The starting design was a 124-residue nanobody (VHH) modelled against a Micrococcaceae protein of peptidase inhibitor family I36.

Target sequence: MRVFKAGLMTVAAAFAGIAGVATPAQAATGWDRCEVGYFCAFTGPNGTGVIAQYKVGDPDLSDGIGPTGMDDNIESIWNRTGSMWAVHRQIGGQQGWAMGAGAKLGYLGDFANRISVITRY

Starting nanobody: QVQLVESGGGLVQPGGSLRLSCAASGFTFSDLSMNWVRQPPGKGLEWVSGISDEGGIEVYADSVEGRFTIIRDNDKKMVYLQMTSLKTEDTAVYYCAKFRGTYGADPESGFDHEGQGTQVTVSS

Computed backbone of the complex, before any changes:
């Protein structure tokens, strides 16, 4: 359907809906693969590597539900939702690391490759 | 038993600077990420900044990035918020908070702000 529009969509901001080349994550590279309205996790720094997009949290990144390959493999994140999120190093861990609305981290320091839980609030 | 005591607020003009302090006790401070949240007049709580338990990662809300710096001192059990280039929209009660993000999506989970907060007023 969007192919039949024939017009140019010059608007990166139009990606909030269903924009042209911004639709699937595989059509963009780096950070731009994270669509507005998602919490995105990346297996490489600075939005590189494999992307996973979450609308809801994942209480166990290792359980095969949701995007694959993220357990203990996340190196960058971008919260493009309007909600507060947290990441946790362990399932059942008492405290999470807050990722407030708009948080964008190209490097996760101590948390790199150690995240097992993502929670949306 | 858990205590978070904020201080350092005050009245400043736009463009001014303040440093907020938070003294923590009653829990294992070095095991927790620490955060600043604020409540503007007539509004709900708004997350401002967070810092990882080891202090290696700082994260900021877009509205304060480049102007505010969060700092922790695990030996003194202190968290600080260095604020510069203050704007009238930064006016709020500021709270230091440990994040009680319960495992799973508990909507009652969130920031545990135990103190009275410290008032920051930015006004010409």
């Amino acid at each position: 359907m969007r192919v039949f529009k024939a017009g140019l969509m010059t608007v990166a901001a139009a990606f909030a809906g269903i924009a042209g080349v911004a639709t699937p994550a595989q059509a963009a590279t780096g950070w731009d693969r994270c669509e507005v309205g998602y919490f995105c996790a990346f297996t490489g720094p600075n939005g590189t590597g494999v992307i996973a997009q979450y609308k809801v949290g994942d209480p166990d990144l290792s359980d095969g539900i949701g995007p694959t390959g993220m357990d203990d493999n996340i190196e960058s994140i971008w919260n493009r939702t309007g909600s507060m999120w947290a990441v946790h190093r362990q399932i059942g861990g008492q405290q999470g690391w807050a990722m407030g609305a708009g948080a964008k981290l190209g490097y996760l320091g101590d948390f790199a490759n150690r995240i097992s839980v993502i929670t949306r609030y | 038993q858990v205590q978070l005591v904020e201080s350092g607020g005050g009245l400043v003009q736009p463009g001014g600077s303040l440093r907020l302090s938070c003294a923590a006790s009653g829990f294992t401070f070095s095991d927790l990420s620490m955060n600043w949240v604020r409540q503007p007049p007539g509004k709900g709580l708004e997350w401002v900044s967070g810092i990882s338990d080891e202090g290696g990662i700082e994260v900021y809300a877009d509205s304060v990035e480049g102007r505010f710096t969060i700092i922790r001192d695990n030996d003194k059990k202190m968290v600080y918020l260095q604020m510069t280039s203050l704007k009238t929209e930064d006016t709020a009660v500021y709270y230091c908070a440990k994040f009680r993000g319960t495992y799973g999506a508990d909507p009652e989970s969130g920031f545990d702000h135990e103190g009275q907060g410290t008032q920051v007023t930015v006004s010409s």

All structures and binding effects described here, however plausible, were computed and not measured. Residues were numbered sequentially along each chain, without an antibody numbering scheme.

The nanobody sat against strands and loops in the target's C-terminal portion. Binder Phe99 rested on target Met84, Ala86, Gly96, Ala98 and Tyr121, with binder Phe111 also touching Met84 and Ala98. Binder Ile57 and Val59 covered a patch around target Leu105, and binder Tyr103 reached target Pro59, Gly92 and Val117. Among the polar contacts, binder Ser33 hydrogen-bonded to the backbone of target Gly96, and binder Asp53 paired with target Arg89.

## Round 1: position 99

Aspartate was put in place of binder Phe99, whose ring lay on target Met84, Ala86, Gly96, Ala98 and Tyr121. The variant came out behind the starting design in the prediction. It could not be placed reliably on the target, perhaps because a short, charged side chain suited this largely nonpolar surface poorly. The starting design remained the parent sequence, the best so far and the basis for the next substitution.

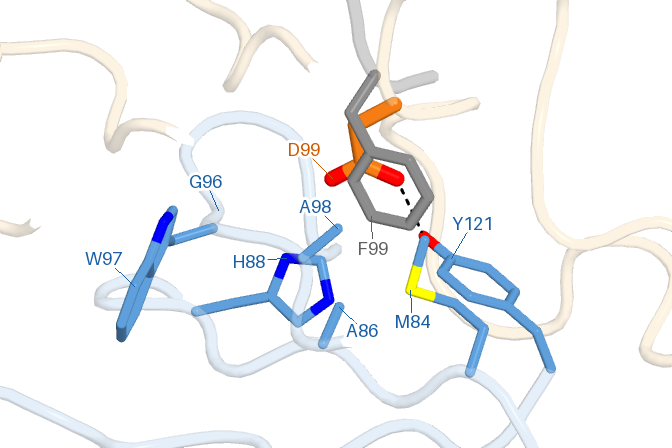
Aspartate (orange) in place of binder Phe99 (gray), with target residues including Met84, Ala86, Ala98 and Tyr121 in blue. Each close-up shows one of several predicted models, with close polar atoms joined by dashes; some don't hold up in repeat predictions, and the text doesn't count them.

## Round 2: position 99

Histidine was tried in place of binder Phe99, over the same target patch. The substitution was predicted to be deleterious and was dropped. No dependable binding geometry emerged. Histidine kept a flat ring, but a smaller and more polar one, which probably made it a poorer cover for the patch.

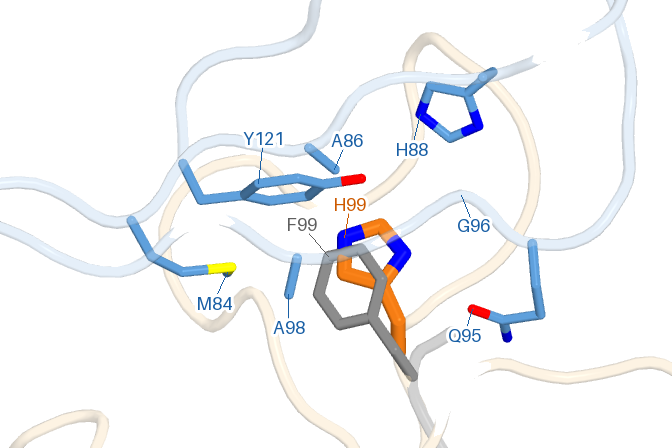
Histidine in place of binder Phe99, shown with target Met84, Ala86, His88 and Tyr121.

## Round 3: position 53

Tryptophan went in place of binder Asp53, which formed a salt bridge with target Arg89 but also lay near the like charge of target Asp110. This was predicted to stabilize the complex greatly, and the variant became the parent sequence.

Trp53 lay against target Gln95, Gly96 and Phe111. Elsewhere, binder Trp47 gained contact with target Met84, and binder Phe99 with target Trp97. Binder Leu32 and Ser52 lost their contacts with target Gln95 and Trp97, respectively, and binder Glu54 was no longer close to target Asp110. Burial of the broad indole ring, together with less repulsion between acidic groups, probably outweighed the lost salt bridge.

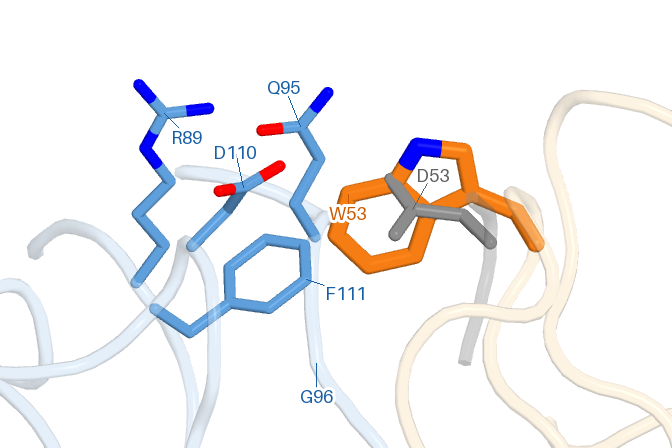
Tryptophan in place of binder Asp53, with target Arg89, Gln95, Gly96, Asp110 and Phe111.

## Round 4: position 99

On the new parent sequence, aspartate was put in place of binder Phe99, which now touched target Ala86, Trp97, Ala98 and Tyr121. The variant came out far behind in the prediction and was discarded. Its position on the target was uncertain. Stripping water from a carboxylate is costly, and this surface likely offered little in return.

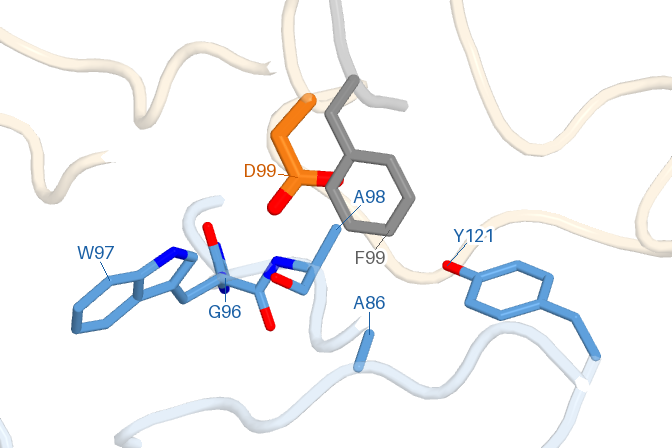
Aspartate in place of binder Phe99, with target Ala86, Gly96, Trp97, Ala98 and Tyr121.

## Round 5: position 99

Isoleucine in place of binder Phe99 altered the same contact with target Ala86, Trp97, Ala98 and Tyr121. It was predicted to be strongly deleterious, so phenylalanine stayed. There was no trustworthy pose to inspect, but the result suggested that hydrophobicity alone was insufficient and that the ring's reach or flat face mattered.

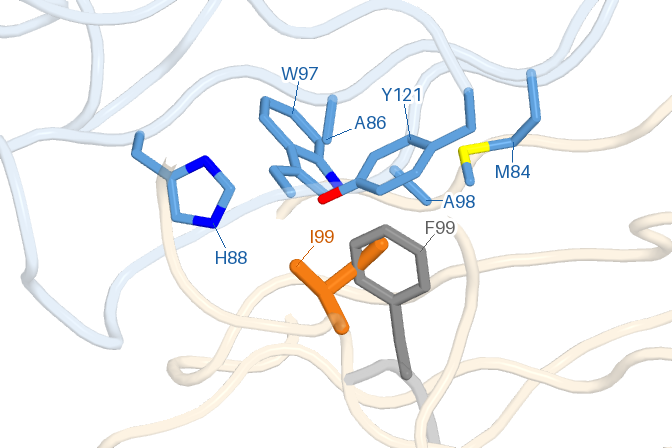
Isoleucine in place of binder Phe99, shown with target Ala86, Trp97, Ala98 and Tyr121.

## Round 6: position 57

Phenylalanine was put in place of binder Ile57, which nestled among target Trp97, Leu108 and Phe111. The substitution was predicted to destabilize the complex severely and was not kept. The nanobody found no well-defined placement. A rigid ring may have been too bulky for a space that accommodated a compact, branched side chain.

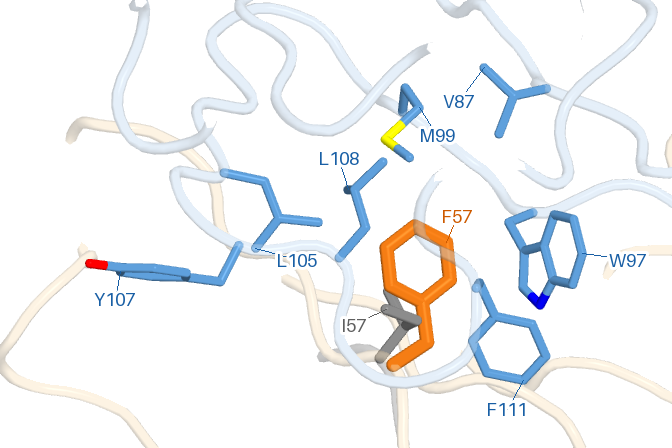
Phenylalanine in place of binder Ile57, with target Trp97, Leu105, Leu108 and Phe111.

## Round 7: position 111

Leucine went in place of the binder's own Phe111, which contacted target Met84 and Ala98. The variant came out ahead in the prediction and became the parent sequence, now carrying Trp53 and Leu111.

Leucine kept only the contact with target Met84, while binder Phe99 gained contacts with target His88 and Gly96. The smaller hydrophobic side chain may have given that ring room to settle, so that a local loss of contact improved the fit nearby.

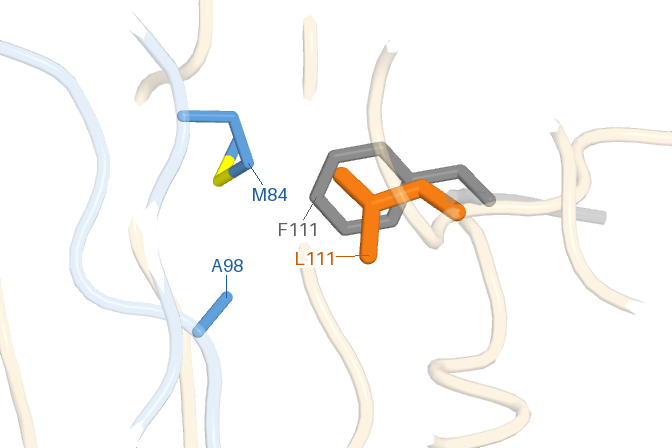
Leucine in place of binder Phe111, with target Met84 and Ala98.

## Round 8: position 111

Aspartate was tried in place of binder Leu111, which leaned on target Met84. The prediction put this variant far behind, and leucine was retained. No reliable arrangement of the complex was obtained. Making the side chain smaller was apparently not enough in itself, since the methionine probably still needed a nonpolar partner.

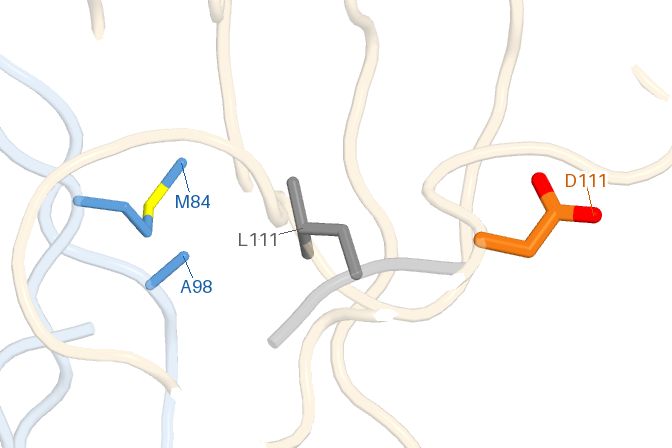
Aspartate in place of binder Leu111, with the variant overlaid on the parent sequence's pose beside target Met84 and Ala98.

## Round 9: position 57

Tryptophan was put in place of binder Ile57, then in contact with target Trp97, Leu105, Leu108 and Phe111. A strongly deleterious effect was predicted, and the parent sequence stood. The binding mode was left unresolved. With phenylalanine faring similarly, limited room for aromatic rings seemed the likeliest explanation.

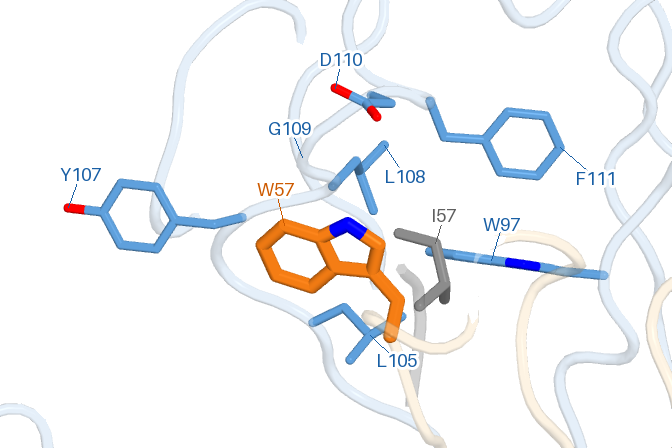
Tryptophan in place of binder Ile57, shown with target Trp97, Leu105, Leu108 and Phe111.

## Round 10: position 101

Tyrosine went in place of binder Gly101, whose backbone hydrogen-bonded to target Tyr121. This was predicted to destabilize the complex and was set aside. The tyrosine rested on target His88 and Gln94, but the hydrogen bond disappeared, as did the contact between binder Phe99 and target Trp97. Accommodating the side chain probably shifted the loop at a greater cost than the new packing repaid.

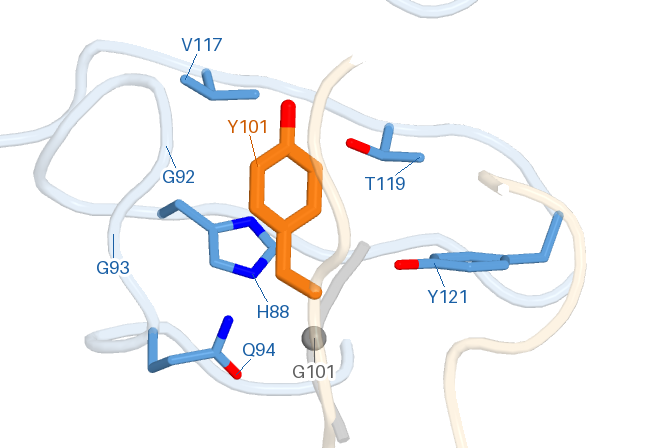
Tyrosine in place of binder Gly101, with target His88, Gln94 and Tyr121 among the residues drawn.

## Round 11: position 99

Aspartate was put in place of binder Phe99, which by now spanned target Ala86, His88, Gly96, Trp97, Ala98 and Tyr121. The variant came out far behind in the prediction and was not carried forward.

Asp99 formed a hydrogen bond to target His88, and binder Thr102 picked up contacts with target His88 and Val117. However, the ring's packing was gone, and binder Ser33 lost its bond to the backbone of target Gly96. The new contacts seemed a poor exchange for broad nonpolar burial.

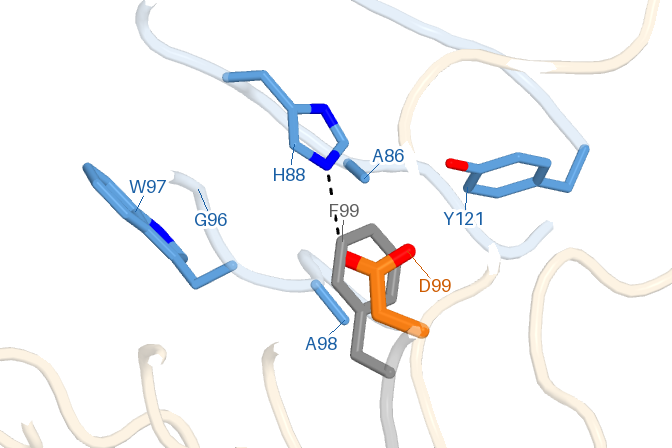
Aspartate in place of binder Phe99, with target Ala86, His88, Gly96, Trp97, Ala98 and Tyr121.

## Round 12: position 110

Arginine was tried in place of binder Gly110, which only grazed target Tyr121. It was predicted to be highly deleterious, and glycine stayed. Arginine merely brushed target Met84. Binder Ser109 gained contact with target Tyr121, but the Ser33 hydrogen bond was lost, and binder Trp47 and Phe99 parted from target Met84 and His88, respectively. The long, charged side chain may have unsettled the interface while adding little of its own.

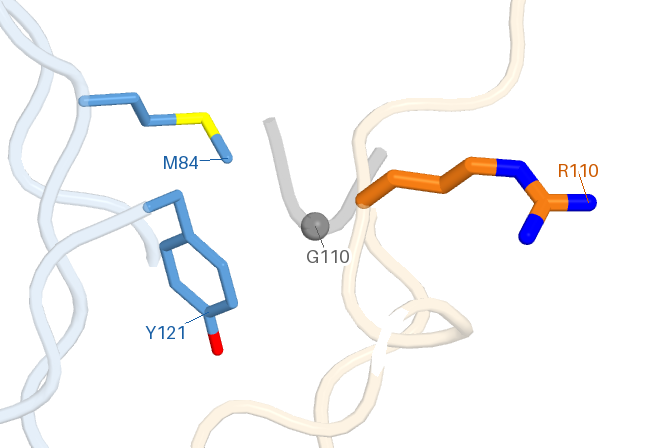
Arginine in place of binder Gly110, with target Met84 and Tyr121.

## Round 13: position 53

Asparagine went in place of binder Trp53, which covered target Gln95, Gly96 and Phe111. In the prediction it came out behind, so tryptophan was kept. Asparagine made only glancing contact with target Gln95, and binder Ser33 lost its hydrogen bond to target Gly96. Because asparagine is also uncharged, the result suggested that tryptophan contributed through its packing, beyond simply removing the original negative charge.

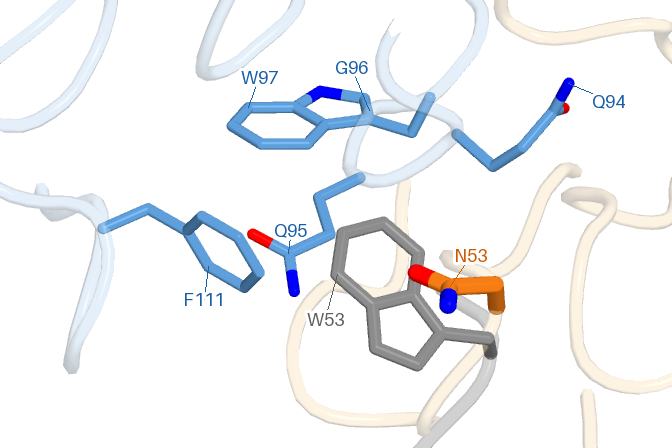
Asparagine in place of binder Trp53, shown with target Gln95, Gly96 and Phe111.

## Round 14: position 110

Tyrosine was put in place of binder Gly110, which scarcely reached target Tyr121. The substitution was predicted to destabilize the complex greatly and was rejected. The ring lay against target Met84 and Tyr121 with no losses elsewhere, so the contacts did not explain the result.

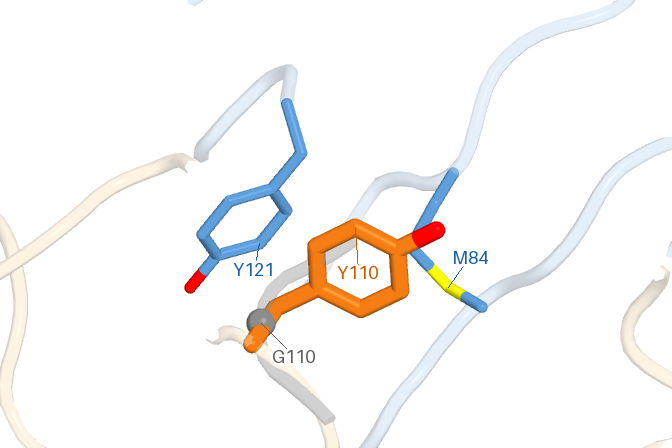
Tyrosine in place of binder Gly110, with target Met84 and Tyr121.

## Round 15: position 110

Proline was put in place of binder Gly110, still in faint contact with target Tyr121. The substitution was predicted to be beneficial and joined Trp53 and Leu111 in the parent sequence.

Proline sat against target Met84 and Tyr121. Tyrosine had reached the same residues, so those contacts alone could not account for the gain. Proline's compact ring may have fitted where arginine and tyrosine were too large, and its restricted backbone may have held the loop in a shape suited to binding.

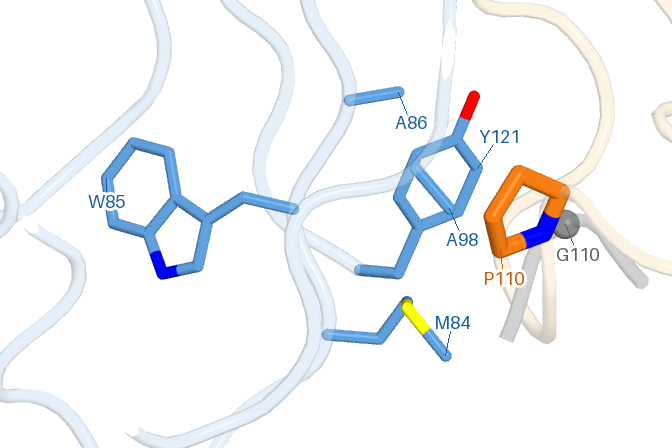
Proline in place of binder Gly110, with target Met84, Trp85, Ala86, Ala98 and Tyr121.

## Round 16: position 58

Proline was tried in place of binder Glu58, which lightly touched target Leu105. The variant came out behind in the prediction, leaving the parent sequence unchanged. Proline's contact with Leu105 was just as marginal. Neighbouring binder Ile57 lost target Leu105 and Phe111 while gaining Tyr107, and binder Ser52 and Tyr103 gained target Trp97 and Thr119, respectively. Lacking a backbone amide hydrogen, proline may have distorted this stretch of the nanobody and displaced Ile57.

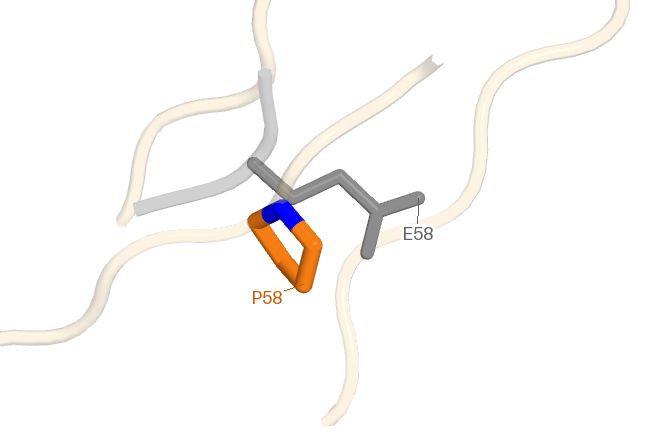
Proline in place of binder Glu58, with no target residue near enough to be drawn.

## The best design and what the predictions favored

The best design carried tryptophan in place of Asp53, proline in place of Gly110 and leucine in place of Phe111. It came out far ahead of the starting nanobody in the prediction, with a confidently modelled interface.

Final nanobody: QVQLVESGGGLVQPGGSLRLSCAASGFTFSDLSMNWVRQPPGKGLEWVSGISWEGGIEVYADSVEGRFTIIRDNDKKMVYLQMTSLKTEDTAVYYCAKFRGTYGADPESPLDHEGQGTQVTVSS

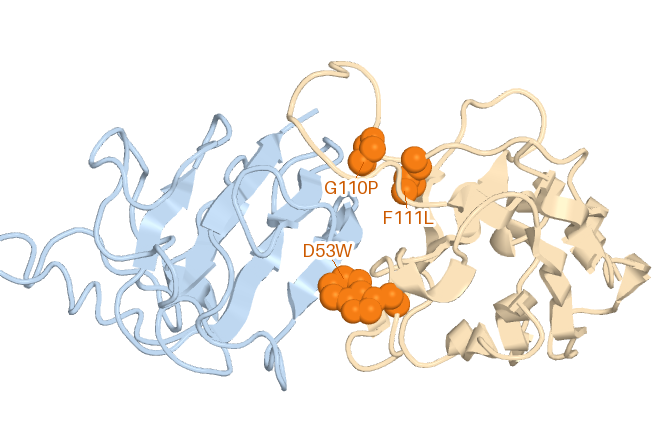
The whole final complex, with the target in pale blue, the binder in pale orange and the side chains that differ from the start as orange spheres.

The predictions favored a mostly nonpolar interface with side chains matched closely in size and shape. Aromatic rings suited binder position 99, where phenylalanine covered target Ala86, His88, Gly96 and Trp97, and position 53, where tryptophan covered target Gln95, Gly96 and Phe111. More compact residues suited the binder elsewhere: isoleucine at 57 among target Trp97, Leu105, Leu108 and Phe111, proline at 110 against target Met84 and Tyr121, and leucine at 111, whose benefit may have been indirect. In support, binder Ser33 hydrogen-bonded to the backbone of target Gly96, while binder Trp47, Val59 and Asp62 lined the target stretch from Gly100 to Leu105, although none of these was varied.

The predictions disfavored aspartate at binder positions 53, 99 and 111, asparagine at 53, and histidine or isoleucine at 99. They also went against aromatic bulk at 57, tyrosine at 101, large side chains at 110 and proline at 58. Added bulk was favored only where the target appeared to have room for it.